User: The target is 7,8-dihydroneopterin aldolase from Actinomycetota: MEIRVEGLEIYAHHGATAEERATGGRYVLDVVLFVSACRAGETDALADTIDYGAVVGRVVEVVRGDSYRLLERLATVVAEDLLARFPVDRVWVRVAKPQPPLDAVVAAAAVTVELTRPLT

The starting nanobody, numbered sequentially, is: QVQLVETGGGLVQAGGSLRLSCAASGSTISNYAMGWFRQAPGKEREFVATIWAYTNLPYYADSVKGRFTISRDNGKNMVYLQMHSLKPEDTAIYYCAAEKVSIRSSRRGPVYWGQGTQVTVSS

Structure prediction before any mutation:
């Protein structure tokens, strides 16, 4: 089973240069939580599901917390935090920076990571 | 690629405390998830605790929550398990484990294991 949070927009302060980090920018995150043993579809019980509102709250807190130079690191920290706090087997995270400051016009620069729960 | 050596096991009375250490060599542990597992005689090896590579967040088995604390020191390449309020059912061989966090693939790499250290809790 997959639980998805799509198109989460967050204003935050990341980037390779001090100027980019000081200015901040908009980031768009997509998150997929993979659950192999979710009973909510069978039981209709809140205790048997993952609260996607709580997932959104954690992602916002992580993205607005520390500042990172690389999108790869930001995505990895988000994925690791979700694995540490939710009962999921695997997490997929996409972090996009819309309209990146490049000589070319592109819709976004993005990084995707996928982490499986270690030591299981 | 990484070698793990546990120390600090021994005999302790119920209610006592013990600190296990895991020395890693061959690679830095900074990008490894680290953990402790235990195995009592005749039982399957069971999860005790993990500590994440980048967030440093601990996660515990229900049976040890509030009594055990996992920590790491990447500068010394060490992982620790502080055990308090020990019970006879905590008696086991304790193993340190390491798994590299891979950001380029969903495929899991190998898990590296130490040789184990015996913890015996007497009543």
């Amino acid at each position: 089973m997959e639980i998805r949070v799509e198109g989460l927009e967050i204003y935050a302060h990341h980037g390779a240069t001090a100027e980019e980090r000081a200015t901040g920018g908009r980031y768009v995150l997509d998150v997929v939580l993979f659950v192999s043993a979710c009973r909510a579809g069978e039981t209709d019980a809140l205790a048997d599901t993952i609260d996607y509102g709580a997932v959104v709250g954690r992602v916002v807190e992580v993205v607005r917390g520390d500042s990172y130079r690389l999108l790869e690191r930001l995505a990895t920290v988000v994925a690791e935090d979700l694995l540490a706090r939710f009962p999921v087997d695997r997490v997929w995270v996409r972090v996009a920076k819309p309209q990146p400051p490049l000589d070319a016009v592109v819709a976004a620069a993005a990084v995707t990571v996928e982490l499986t729960r270690p030591l299981t | 690629q990484v070698q793990l050596v546990e120390t600090g096991g021994g005999l302790v009375q119920a209610g006592g405390s013990l600190r296990l250490s895991c020395a890693a060599s061959g690679s830095t542990i900074s990008n490894y998830a680290m953990g402790w597992f235990r195995q009592a005689p005749g039982k399957e090896r069971e999860f005790v605790a993990t500590i994440w590579a980048y967030t440093n967040l601990p996660y515990y088995a229900d049976s040890v929550k509030g009594r055990f604390t996992i920590s790491r020191d990447n500068g010394k390449n060490m992982v620790y398990l502080q055990m308090h309020s020990l019970k006879p059912e905590d008696t086991a061989i304790y193993y340190c484990a390491a798994e590299k966090v891979s950001i380029r693939s969903s495929r899991r790499g190998p898990v590296y294991w130490g040789q184990g250290t015996q913890v015996t809790v007497s009543s």

All structures and binding effects here are computed, not measured, with each verdict reflecting how a structure predictor rates the interface.

What happens with arginine 104 to glycine, serine 105 to arginine and serine 106 to asparagine, all in CDR3?

Advisor: This mutant is superior by the score and becomes the parent sequence. Position 106 trades a backbone hydrogen bond with target Thr116 for one with Glu114, while binder Gly104 and Arg105 only graze that glutamate. Binder Ile103 gains a backbone-to-backbone bond with target Glu114, so the loop may fit this strand better, though no substitution is isolated.

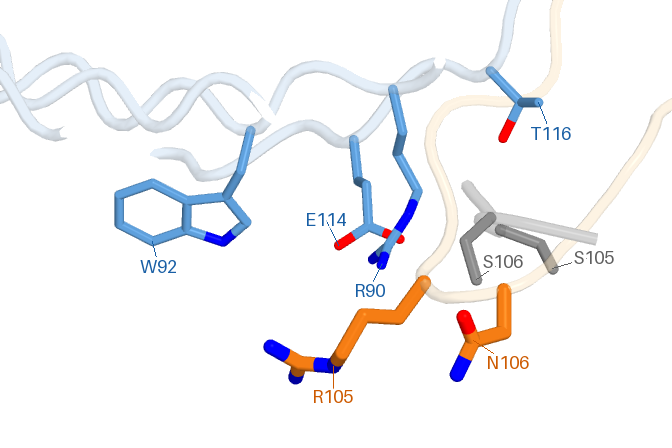
Serine 106 to asparagine and serine 105 to arginine near target Glu114 and Thr116, with old side chains gray, new ones orange and target residues blue. Each close-up shows one of several predicted models, with close polar atoms joined by dashes; the text counts only contacts that most of the models share.

User: What about tyrosine 54 to phenylalanine in CDR2, with isoleucine 103 to tyrosine and asparagine 106 to isoleucine?

Advisor: The combination is predicted to be harmful. Binder Phe54 keeps the tyrosine's contacts with target Arg73, Thr76 and Glu80, and binder Tyr103 hydrogen-bonds to that glutamate. However, both backbone bonds to target Glu114 disappear, as does binder Ala53's to Glu80, which may outweigh the gain.

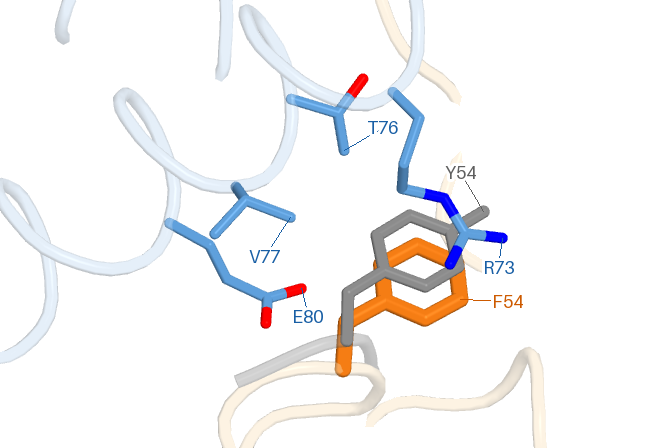
Tyrosine 54 to phenylalanine beside target Arg73, Thr76 and Glu80.

User: And alanine 33 to tyrosine in CDR1, threonine 50 to asparagine and glutamate 99 to leucine?

Advisor: These are predicted to be very harmful, leaving no reliable binding arrangement. The original residues cradle target Pro118 and Leu119. Tyrosine may crowd the proline, and leucine cannot reproduce the glutamate's side-chain hydrogen bond to the target's Leu119 backbone.

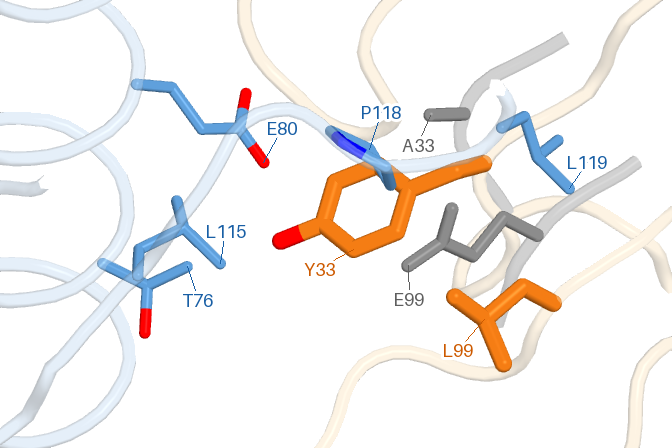
Alanine 33 to tyrosine and glutamate 99 to leucine near target Pro118 and Leu119.

User: How about threonine 55 to serine, alanine 97 to methionine and arginine 108 to leucine?

Advisor: By the score this is far inferior, and its placement is uncertain. In the parent sequence, Thr55 hydrogen-bonds to target Glu80, Ala97 touches target Leu119, and Arg108 bonds to the target's Arg117 backbone. Serine retains a hydroxyl, but methionine adds bulk and leucine lacks a polar tip.

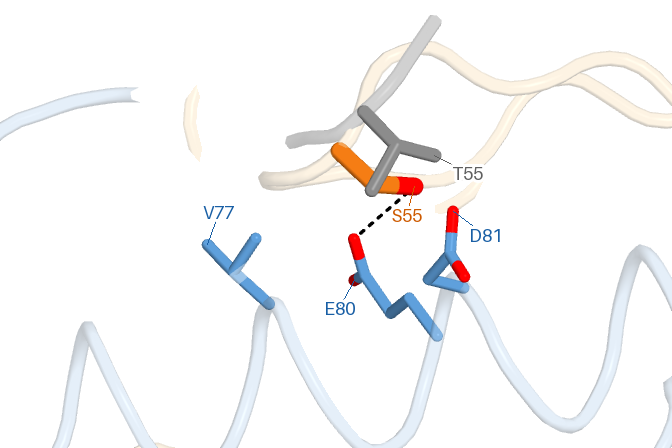
Threonine 55 to serine beside target Val77, Glu80 and Asp81.

User: What do glycine 104 to leucine and valine 111 to tyrosine do?

Advisor: They give an inferior mutant by the score. Binder Tyr111 meets target Leu119 more fully than valine does, and binder Arg105 gains a salt bridge to target Glu114. But Leu104 adds little contact and neighboring Ile103 loses its backbone bond to that glutamate, perhaps because the loop needs glycine's flexibility.

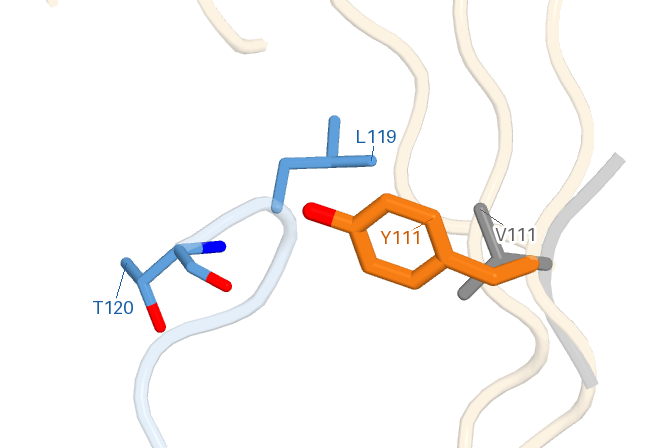
Valine 111 to tyrosine near target Leu119 and Thr120.

User: Consider methionine 34 to isoleucine, tyrosine 54 to aspartate and asparagine 106 to arginine.

Advisor: The predicted harm is large, and no dependable complex emerges. Binder Met34 has little target contact to lose. Aspartate, though, replaces a ring lying against the target's helix with a negative charge near Glu80, a plausible source of repulsion.

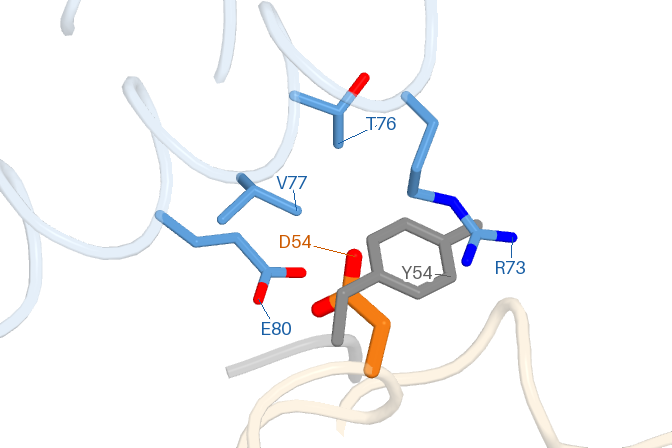
Tyrosine 54 to aspartate, overlaid on the parent's pose, near target Arg73, Thr76 and Glu80.

User: What of threonine 55 to arginine with leucine 57 to glutamate, both in CDR2?

Advisor: This pair is much inferior by the score and cannot be placed reliably. Binder Thr55 nestles against target Val77, Glu80 and Asp81, where arginine may be too long despite its complementary charge. Glutamate puts a negative charge where leucine covers target Asp81 and Ala84.

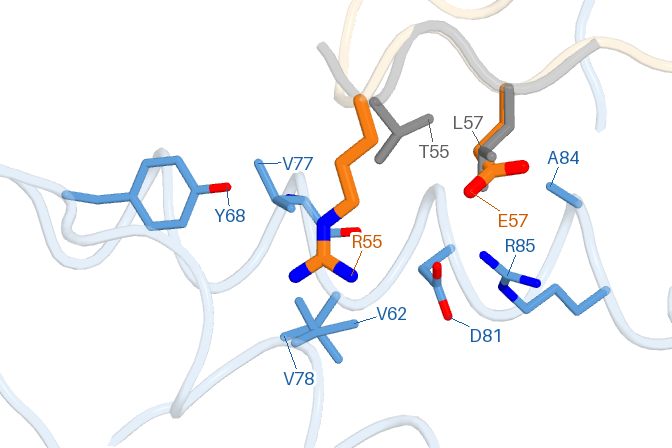
Threonine 55 to arginine and leucine 57 to glutamate, overlaid on the parent's pose, near target Val77, Asp81 and Ala84.

User: And asparagine 31 to aspartate, threonine 55 to tryptophan and tyrosine 59 to arginine?

Advisor: They are predicted to be strongly harmful, with no settled pose. Binder residues 31 and 59 have little target contact in the parent sequence, so suspicion falls on tryptophan, which is bulky and lacks threonine's hydroxyl for bonding to target Glu80.

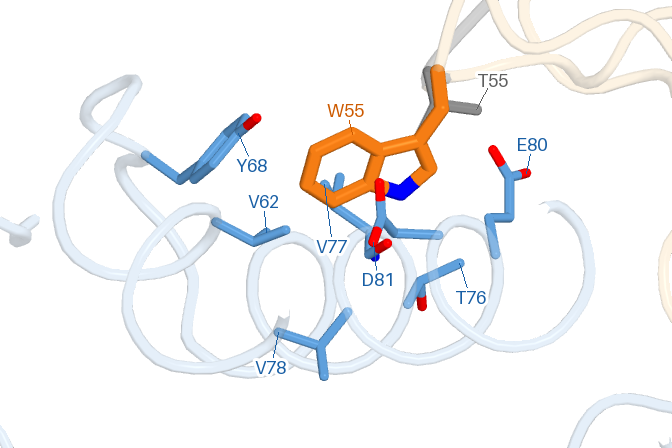
Threonine 55 to tryptophan, overlaid on the parent's pose, near target Val77, Glu80 and Asp81.

User: How does threonine 55 to asparagine fare with leucine 57 to glycine?

Advisor: It is far inferior by the score, with an uncertain pose. Glycine removes the side chain covering target Asp81 and Ala84, and asparagine may not match threonine's fit against Glu80. Every replacement of binder Thr55 so far has company, so its importance remains an inference.

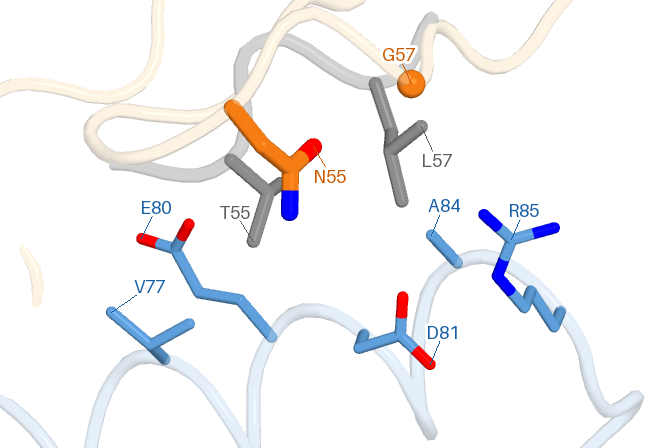
Threonine 55 to asparagine and leucine 57 to glycine, overlaid on the parent's pose, near target Glu80, Asp81 and Ala84.

User: What about alanine 98 to methionine, glycine 104 to isoleucine and arginine 108 to lysine?

Advisor: Together they are predicted to be very harmful. Binder Met98 and Ile104 only brush the target, like their predecessors. Lys108 keeps the bond to target Arg117 and adds one to Thr120, but leaves Thr116. Binder Ala53 loses its bond to target Glu80. These shifts hardly explain so large a drop.

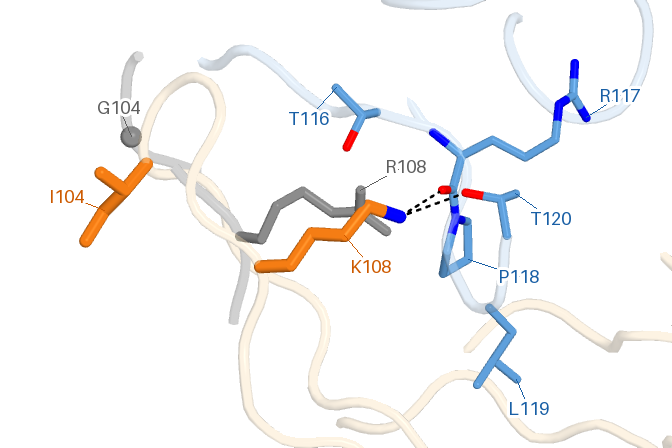
Arginine 108 to lysine and glycine 104 to isoleucine, with target Thr116, Arg117 and Thr120.

User: And tryptophan 52 to leucine with tyrosine 54 to phenylalanine?

Advisor: The mutant is far superior by the score and becomes the parent sequence. Binder Leu52 keeps target Glu80, Ala84 and Pro118 but releases Leu83, while Phe54 preserves the tyrosine's contacts. Binder Tyr59 now rests against target Arg117 and bonds to the Pro118 backbone, and binder Arg108 bonds to target Thr120. Removing tryptophan may let the target's loop settle closer, offsetting Ile103's lost backbone bond.

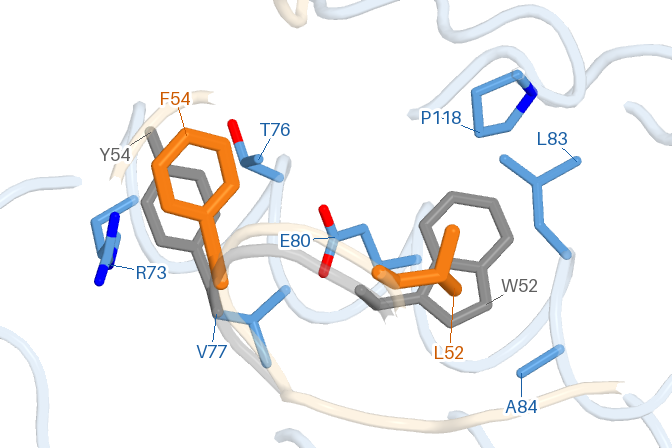
Tryptophan 52 to leucine and tyrosine 54 to phenylalanine near target Thr76, Glu80, Ala84 and Pro118.

User: What follows from tyrosine 59 to aspartate and arginine 108 to isoleucine?

Advisor: Severe harm is predicted, with no trustworthy pose. Both original side chains hold the target's segment from Thr116 to Thr120. Aspartate probably cannot span tyrosine's reach, and isoleucine has no polar group to bond with target Thr120.

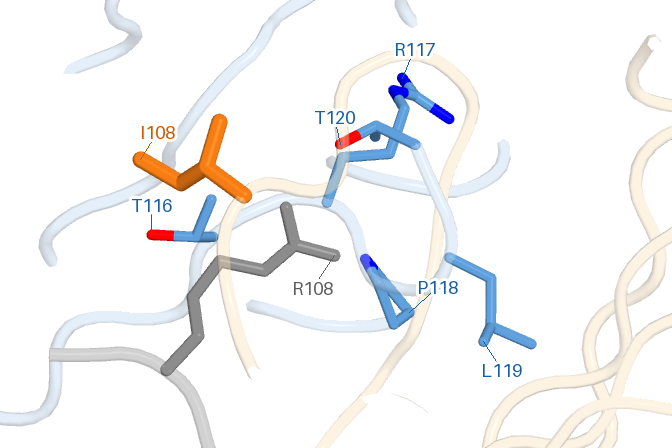
Arginine 108 to isoleucine, overlaid on the parent's pose, near target Thr116 and Thr120.

User: How about leucine 52 to phenylalanine and glutamate 99 to glutamine?

Advisor: These are predicted to be harmless but no improvement, so the parent sequence stays. Binder Phe52 additionally reaches target Leu83 and Arg117, while Tyr59 and Arg108 lose their bonds to the target's loop. Binder Gln99 keeps the bond to the target's Leu119 backbone, suggesting that charge is dispensable there.

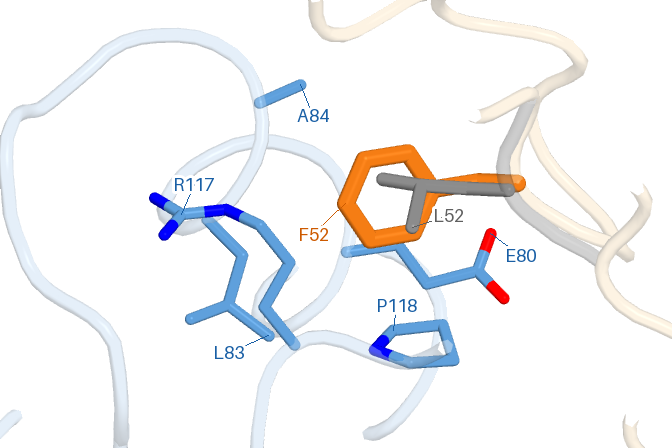
Leucine 52 to phenylalanine among target Leu83, Ala84, Arg117 and Pro118.

User: And glycine 35 to methionine with arginine 108 to glutamine?

Advisor: The result is much inferior by the score, with no convincing arrangement. Binder Gly35 lies near target Leu119, where methionine may not fit. Glutamine is shorter than arginine and may miss target Thr116 and Thr120.

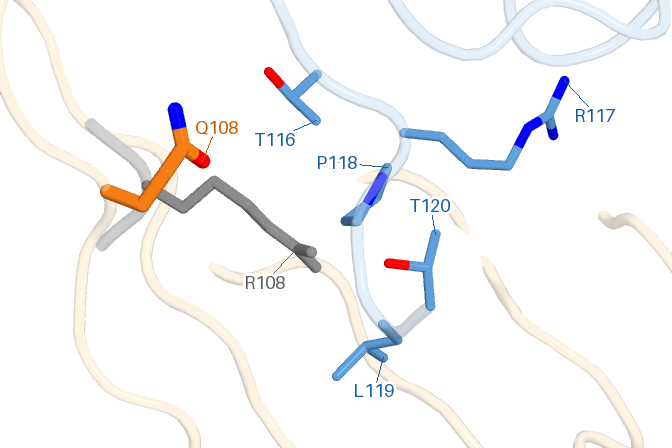
Arginine 108 to glutamine, overlaid on the parent's pose, near target Thr116 and Thr120.

User: What about methionine 34 to isoleucine, glutamate 99 to alanine and arginine 105 to lysine?

Advisor: This mutant is predicted to be very harmful. Binder positions 34 and 105 have little contact before or after. Ala99 still touches target Leu119 but cannot bond to its backbone. Binder Thr50 takes over that bond, yet Tyr59 and Arg108 lose theirs, suggesting a shifted target loop.

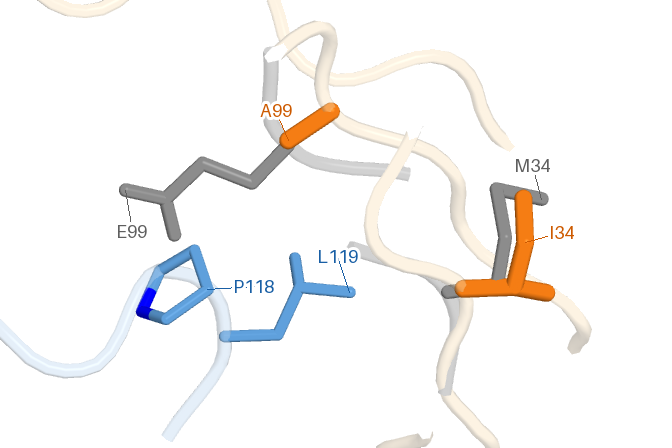
Glutamate 99 to alanine and methionine 34 to isoleucine near target Pro118 and Leu119.

User: And isoleucine 103 to tyrosine with valine 111 to isoleucine?

Advisor: The pair is predicted to be helpful and becomes the parent sequence. Where Ile103 touches only target Val113, tyrosine also reaches Leu115 and hydrogen-bonds to Thr76, bridging strand and helix. Binder Gly104 gains a backbone-to-backbone bond with target Glu114. Since Ile111, like valine, only skims target Leu119, tyrosine is the likelier contributor.

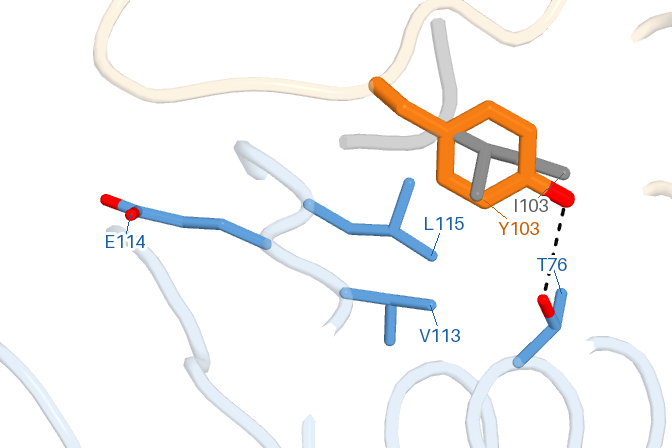
Isoleucine 103 to tyrosine beside target Thr76, Val113 and Leu115.

User: What do arginine 105 to glycine and asparagine 106 to isoleucine do?

Advisor: They are inferior by the score. Glycine removes a like charge near target Arg90, but also most contact with Glu114. Isoleucine forfeits asparagine's hydrogen bond to that arginine, and binder Tyr103 and Gly104 lose their bonds too. Ile106 features in both unfavorable mutants carrying Tyr103, making it a suspect.

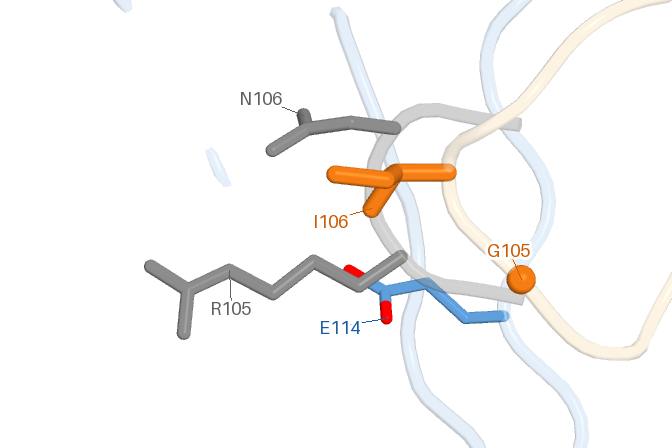
Arginine 105 to glycine and asparagine 106 to isoleucine near target Glu114, with the parent overlaid on the new pose.

User: Which design comes out best, and what does this target want?

Advisor: The best carries Leu52, Phe54, Tyr103, Gly104, Arg105, Asn106 and Ile111. It is far superior to the start by the score, with a confidently predicted interface: QVQLVETGGGLVQAGGSLRLSCAASGSTISNYAMGWFRQAPGKEREFVATILAFTNLPYYADSVKGRFTISRDNGKNMVYLQMHSLKPEDTAIYYCAAEKVSYGRNRRGPIYWGQGTQVTVSS

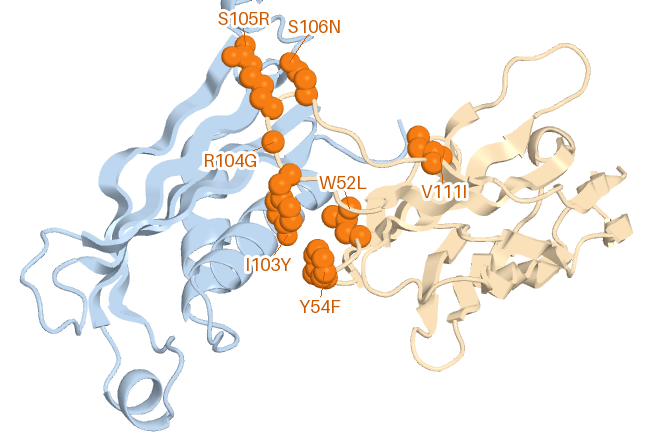
The final complex, with target pale blue, binder pale orange and side chains differing from the start as orange spheres.

Against the target's helix around Glu80, the predictions favor binder leucine or phenylalanine at 52, an aromatic ring at 54, threonine at 55 and leucine at 57. Along the target's Glu114 strand, they favor binder Tyr103, flexible Gly104, Arg105 and polar Asn106. Around target Pro118 and Leu119, they favor small residues at binder positions 33 and 35, Tyr59, glutamate or glutamine at 99, and Arg108.

Because substitutions come in groups, individual preferences are inferred. The predictions argue against acidic residues at binder positions 54 and 57, bulk at 55 or 104, and trading the hydrogen-bonding side chains at 99, 106 and 108 for nonpolar ones.